The target is a PD(D/E)XK endonuclease domain-containing protein from Natronomonas: MNTKERGDLTEVIAVAELKRYGYTVSTPVGETARYDLLLDTGAEILRIQCKTGWIRDEECLVFKACSTEYNASGHHANRSYEGEVDAFLVRNPDEDGLFFVPVSDAPSREMTLRLNGGAHPQQNAASEYRLDERLPF

The starting binder is a nanobody of 118 residues: QVQLVESGGGLVQPGGSLRLSCVASGFTLTTGAMNWFRQAPGKEREFVAGVRGSNGSTYYADSVKGRFTVSRDDAKNTVYLQMNSLKPEDTGVYYCKRVDREIRRQLWGQGTQVTVSS

A model of the two together, with the target as the first chain:
Amino acid sequence: MNTKERGDLTEVIAVAELKRYGYTVSTPVGETARYDLLLDTGAEILRIQCKTGWIRDEECLVFKACSTEYNASGHHANRSYEGEVDAFLVRNPDEDGLFFVPVSDAPSREMTLRLNGGAHPQQNAASEYRLDERLPF
Amino acid sequence: QVQLVESGGGLVQPGGSLRLSCVASGFTLTTGAMNWFRQAPGKEREFVAGVRGSNGSTYYADSVKGRFTVSRDDAKNTVYLQMNSLKPEDTGVYYCKRVDREIRRQLWGQGTQVTVSS
């Protein structure tokens, strides 16, 4: 499955899971939006970017919290989602489950979520970002 | 069977206190967040306060910070909302809410009425 197909799958899974919980979900028309879907919680509408993560060392789920842009000279730069997206929905491609990560909680490039109760002091526990932990706002 | 049942609402004077309870059945509090919402007459339901299942951290709407405290008793499978320094604008129906990972749906209690008036 190529990168585009994996991204498409993540969006479909995200919509399906959010609908299963009973939320209203909207998708933008066209390709100009920086978000993949709008999540209507009943109290607010959130701009969501879906991300397919990858597993590192069988212990961590990692995702890129920015997008890549190329400048006129062909060099790439990372572009933040701050101000354009409210949260990421991150899929672990190896297991069921989605993680809800507010953009304000994400570092500028990569974010690492420790899947097991590891003791690395600088890493965030994935359990704190499970969809059921964060969506109630 | 899963359910949430709120209690402890009532009529109170401004400056008074109330403690709401939300008793959970059919799931464990540590496996997901528990939240309090309220709805005033003619207004949309709004977030008040919550507690995370994974680490027990609490979080609050700005309008209630310093006045309301969320706590939980895992042995009784109960979440509490201690409301101090109550104001007329705190009047509304208070609901307990959970997004349940096992059955993958939102669970709401029936609500308990809080009325703050002189």

The site joins two stretches of the target. One includes Glu17, Arg20, Tyr21 and Tyr23. The other runs from about Glu128 to the terminal Phe137, mixing charged side chains with hydrophobic ones. At the start, the binder's CDR1 and CDR2 loops lie along this terminal stretch, while CDR3 reaches both.

Residues are numbered sequentially along each chain, with no antibody numbering scheme, and every substitution is in the binder. All structures, and all verdicts on whether binding improves, weakens or holds, come from computation rather than measurement.

Q: What does Ser54→Asn in CDR2 do to the starting design?

A: The design ranks worse. Serine rests against target Ser127 and has a backbone hydrogen bond with target Glu133. Asparagine keeps that bond and adds hydrogen bonds to Ser127, but binder Thr31 loses its bond to target Arg130, and binder Arg104 fits less closely against target Glu17. The local gain may not cover those losses.

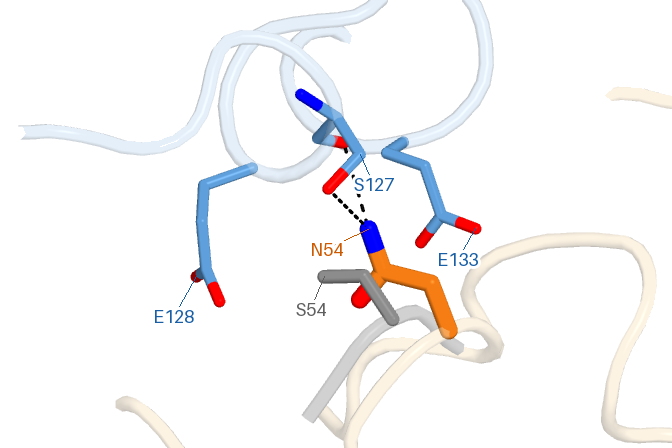
Ser54→Asn, with the old side chain in gray, the new one in orange, and target Ser127, Glu128 and Glu133 in blue. Throughout, dashed lines are the polar contacts of just the one model drawn; the description keeps to bonds found in a majority of the models.

Q: How does Ala33→Gly in CDR1 fare?

A: It is predicted to bind far worse. Alanine's methyl group sits against target Glu133, while the glycine design yields no reliable structure to compare. Lost packing and a looser backbone are plausible causes.

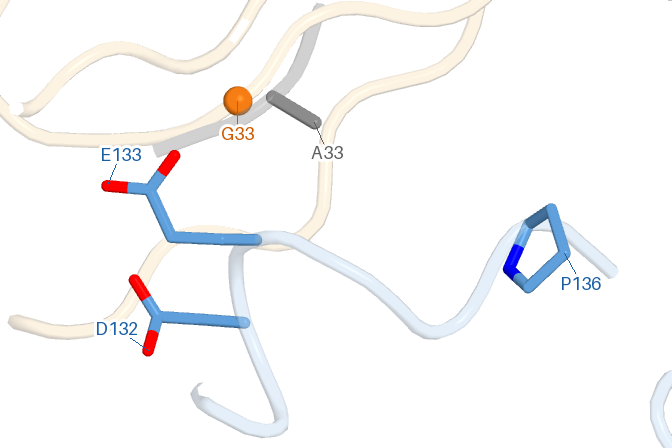
Ala33→Gly, shown with target Asp132, Glu133 and Pro136.

Q: What about Arg101→Lys in CDR3?

A: This is inferior by the score. Arginine lies against target Asp132 and the similarly charged Arg130. The lysine design cannot be placed with confidence, but since it keeps the positive charge, arginine's reach or flat guanidinium group may be what matters.

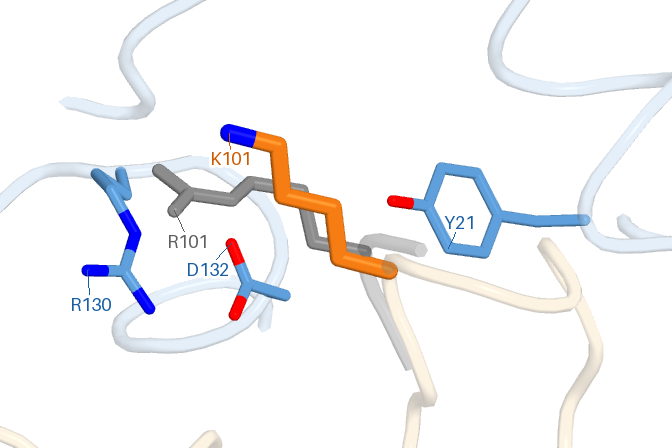
Arg101→Lys, with target Tyr21, Arg130 and Asp132.

Q: What happens with Gly53→Tyr in CDR2?

A: It ranks about the same, so the starting design remains the current lead. Glycine's backbone hydrogen bond to target Glu133 gives way to a glancing contact. Binder Gly32 and Ser54 gain bonds to that glutamate, perhaps compensating.

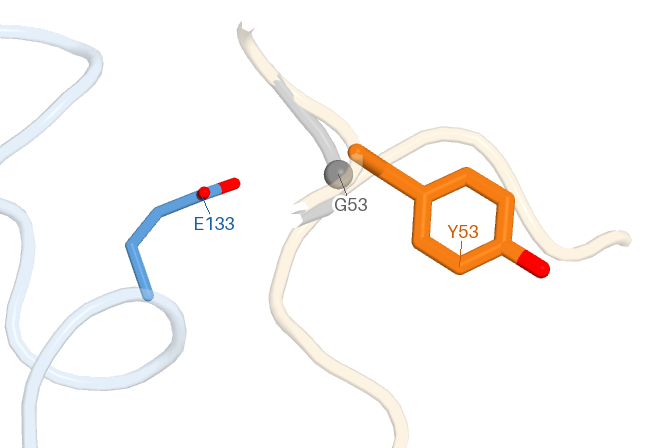
Gly53→Tyr beside target Glu133.

Q: And Asn55→Gly, in the same loop?

A: This design ranks better and becomes the current lead. Asparagine touches and hydrogen-bonds to target Glu128, whereas glycine makes no lasting contact. Elsewhere, binder Gly32 and Ala33 gain backbone hydrogen bonds to target Glu133, and binder Ser54 bonds to target Ser127, though binder Thr31 loses its bond to target Arg130. Removing asparagine may let both loops settle more favorably.

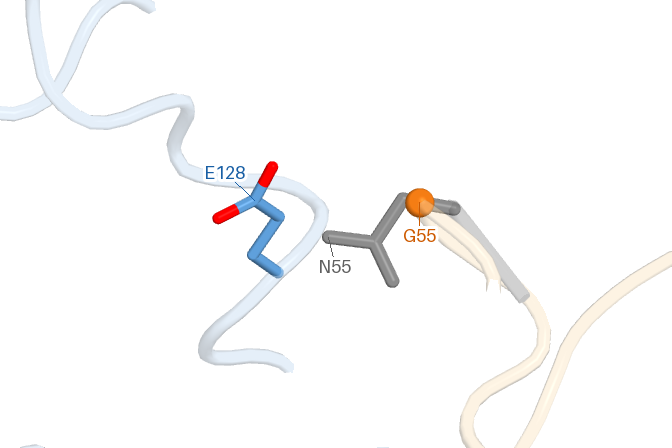
Asn55→Gly beside target Glu128.

Q: What comes of Val99→Leu in CDR3?

A: It is predicted to bind better and is carried forward with Gly55. Valine contacts target Tyr21, Asp132 and Leu135 in the current lead. Leucine, a carbon longer, keeps these and also reaches target Tyr23 and Leu131, while binder Lys97 gains a hydrogen bond to Tyr23. It probably fills more of the hydrophobic patch where the target's two stretches meet.

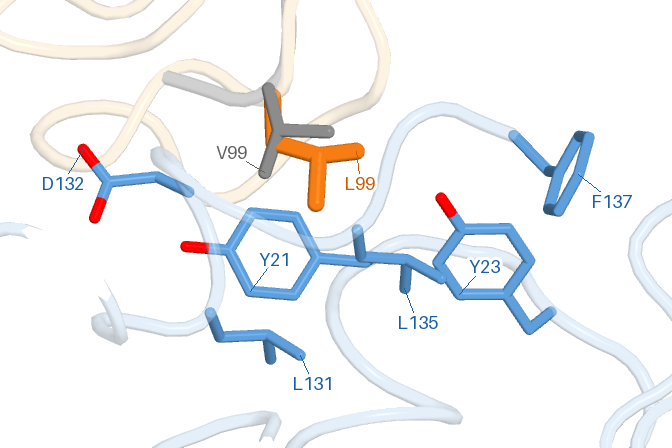
Val99→Leu among target Tyr21, Tyr23, Leu131, Asp132, Leu135 and Phe137.

Q: How does Thr31→Pro in CDR1 compare?

A: The ranking is essentially unchanged, and threonine stays. By now it only grazes target Arg130 and Glu133, and proline is similarly peripheral beside Asp132 and Glu133. New contacts elsewhere, including a salt bridge from binder Arg101 to target Asp132, bring no clear advantage.

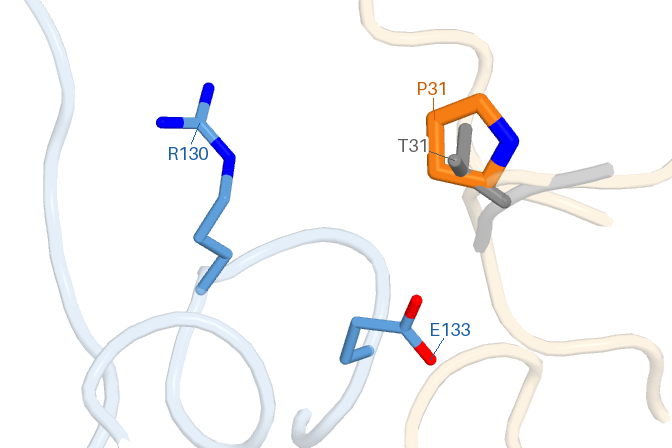
Thr31→Pro, with target Arg130 and Glu133.

Q: What is the effect of Tyr59→His in CDR2?

A: It is predicted to be harmless, but is not adopted. Tyrosine brushes target Glu133 and Pro136, and histidine only Pro136. With such light contact, the choice between these rings seems to matter little.

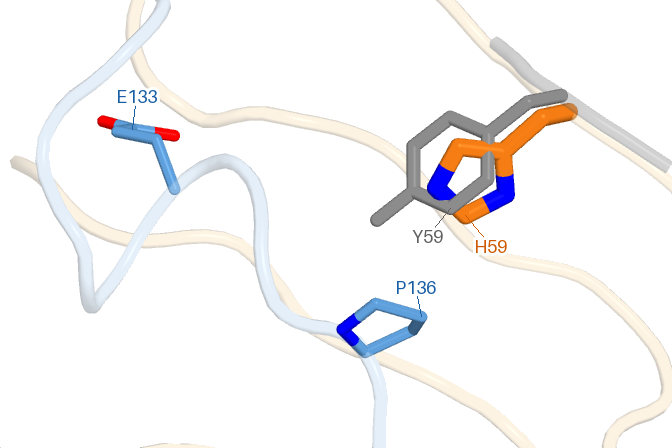
Tyr59→His, with target Glu133 and Pro136.

Q: Where does Gly55→Leu in CDR2 rank?

A: About level with the current lead, which keeps glycine. Leucine turns a faint contact with target Glu128 into packing and a backbone hydrogen bond, while other contacts come and go. Since a bulky residue does as well here, glycine's advantage over asparagine is unlikely to be just a matter of size.

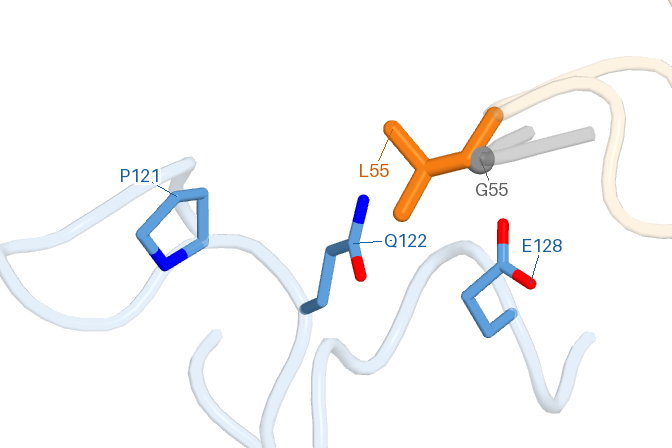
Gly55→Leu, with target Pro121, Gln122 and Glu128.

Q: What does Asp100→Val in CDR3 do?

A: The substitution is predicted to be harmful. Either residue merely skims target Tyr21, but with valine, binder Lys97 loses its hydrogen bond to target Tyr23 and binder Leu99 loses touch with target Leu131. Aspartate may help hold the loop in a shape that positions its neighbors.

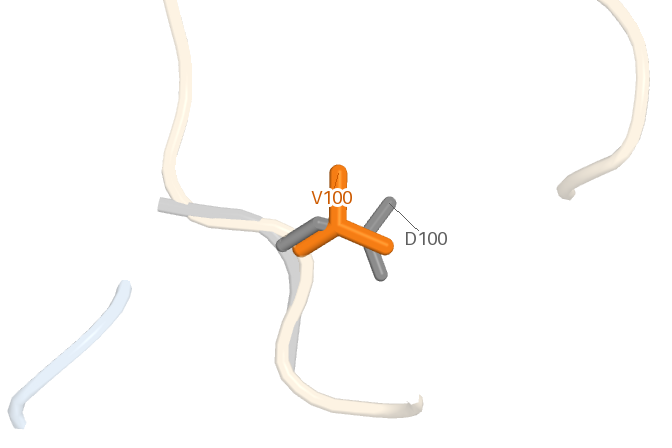
Asp100→Val, with no target residue near enough to draw.

Q: How does Ser57→Val in CDR2 turn out?

A: It is superior by the score and joins Gly55 and Leu99 in the current lead. Neither residue has a persistent contact with the target, so the effect is presumably indirect. Binder Asn35 gains a hydrogen bond to the backbone of target Pro136, and binder Tyr59 settles against that proline, while some bonds to target Glu133 and Ser127 disappear. The grip may be shifting toward the target's tail.

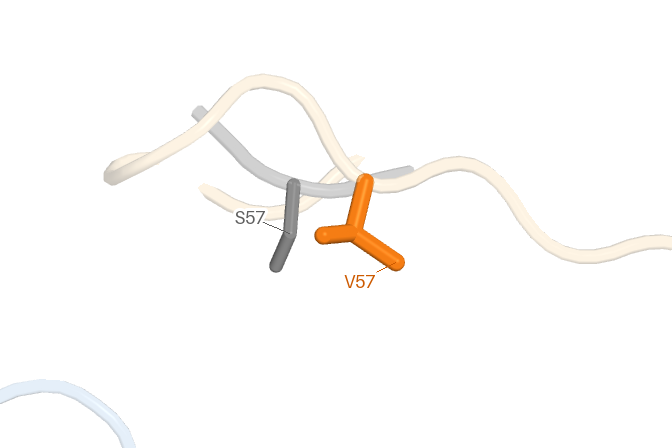
Ser57→Val, with no target residue within drawing range.

Q: What follows from Arg98→Trp in CDR3?

A: The design ranks worse. Arginine makes slight contact with target Asp132, and tryptophan finds no stable partner on the target. Next door, binder Leu99 loses its packing against target Tyr23, Leu131 and Leu135. The large ring may distort the loop, at a cost that new backbone hydrogen bonds elsewhere do not repay.

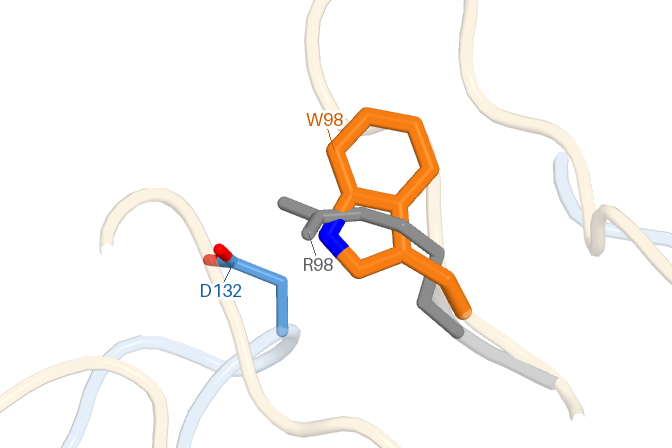
Arg98→Trp beside target Asp132.

Q: How about Gln106→His, further along CDR3?

A: Predicted binding is far worse. Glutamine lies against target Tyr23 and hydrogen-bonds to the backbone of target Tyr21 through both its side chain and its own backbone. Histidine stays against Tyr23 and bonds to it, but gives up the Tyr21 bonds. Binder Asn35, Lys97 and Leu99 also lose contacts, suggesting that glutamine's flexible amide helps anchor the wider interface.

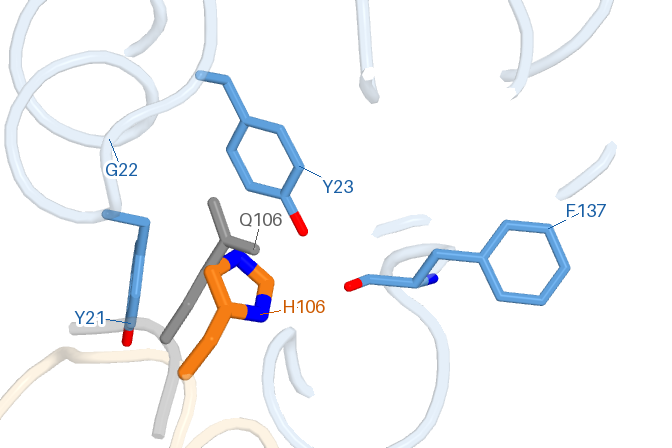
Gln106→His, with target Tyr21, Gly22, Tyr23 and Phe137.

Q: What does Ala33→Ile in CDR1 change?

A: It ranks worse than the current lead. Isoleucine retains alanine's backbone bond with target Asp132 and its contact with Glu133, and extends to Arg134. However, binder Asn35 no longer nestles against target Pro136. Together with the glycine result, this suggests that the position suits a small side chain.

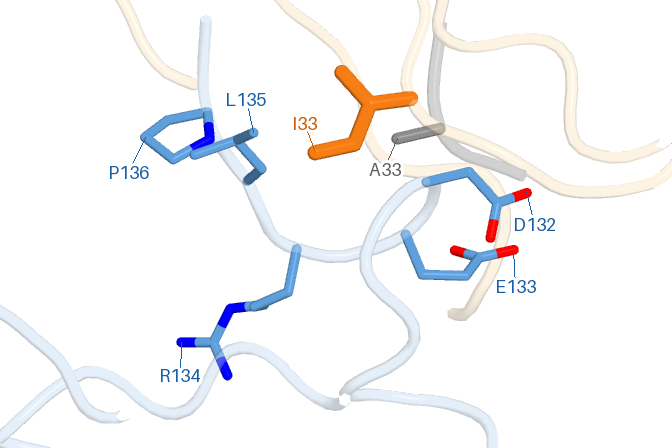
Ala33→Ile, with target Asp132, Glu133, Arg134, Leu135 and Pro136.

Q: What happens with Leu99→Val in CDR3, now that Val57 is present?

A: The reversal is far inferior by the score. Valine again falls short of target Tyr23 and Leu131, and binder Asn35 and Tyr59 lose their hold on target Pro136. Leucine is thus favored with either serine or valine at position 57, probably for its reach.

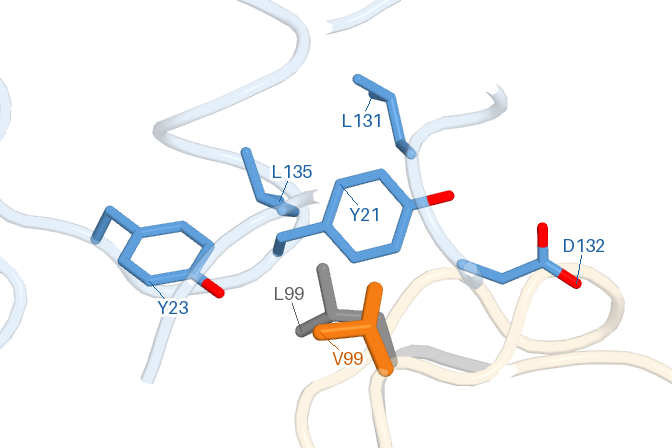
Leu99→Val among target Tyr21, Tyr23, Leu131, Asp132 and Leu135.

Q: How does Ile103→Val in CDR3 fare?

A: It is predicted to bind about equally well, and isoleucine stays. Neither side chain engages the target consistently. Binder Arg101 gains a salt bridge to target Asp132 while binder Gln106 loses its backbone-to-backbone bond with target Tyr21, changes that may offset each other.

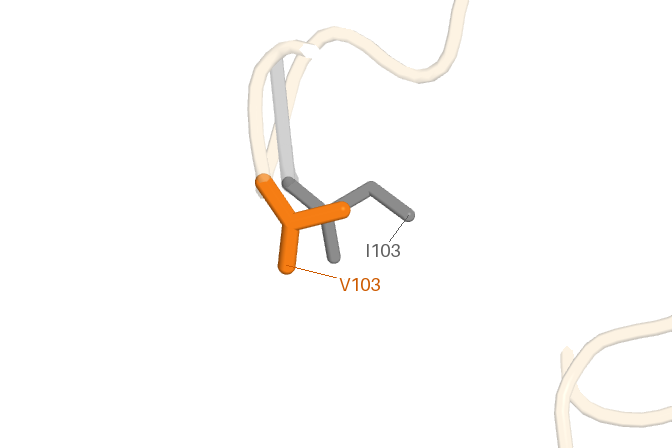
Ile103→Val, with no target residue close enough to show.

The best design overall carries Asn55→Gly/Ser57→Val/Val99→Leu. It ranks far better than the start, and its interface is predicted with moderate confidence.

Its sequence is: QVQLVESGGGLVQPGGSLRLSCVASGFTLTTGAMNWFRQAPGKEREFVAGVRGSGGVTYYADSVKGRFTVSRDDAKNTVYLQMNSLKPEDTGVYYCKRLDREIRRQLWGQGTQVTVSS

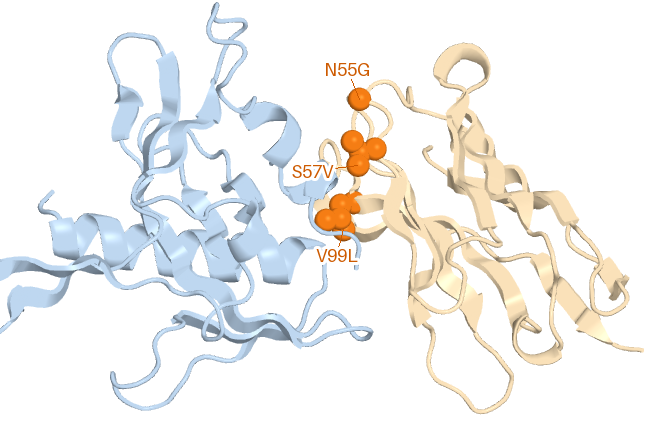
The final complex, with the target in pale blue, the binder in pale orange, and the side chains that differ from the start as orange spheres.

For this target, the predictions favor a CDR3 that bridges both stretches of the site. Binder position 99 calls for a hydrophobic side chain with leucine's reach, set among target Tyr21, Tyr23, Leu131 and Leu135. Glutamine at binder position 106 ties the loop to the backbone of target Tyr21, and arginine is preferred over lysine at 101, beside target Arg130 and Asp132. In CDR1, alanine at 33 suits the space against target Glu133.

The modelled interface also uses binder Asn35 and Tyr59 at target Pro136, binder Phe37 and Phe47 at target Phe137, a hydrogen bond from binder Lys97 to target Tyr23, and a salt bridge from binder Arg104 to target Glu17, although of these only Tyr59 is varied here. In CDR2, the predictions favor glycine or leucine over asparagine at 55, and valine over serine at 57.

They argue against shortening Leu99, shrinking or enlarging Ala33, and placing histidine at 106 or asparagine at 54. They also disfavor tryptophan at 98 and valine at 100, which hardly meet the target themselves but appear to loosen the packing of the leucine between them.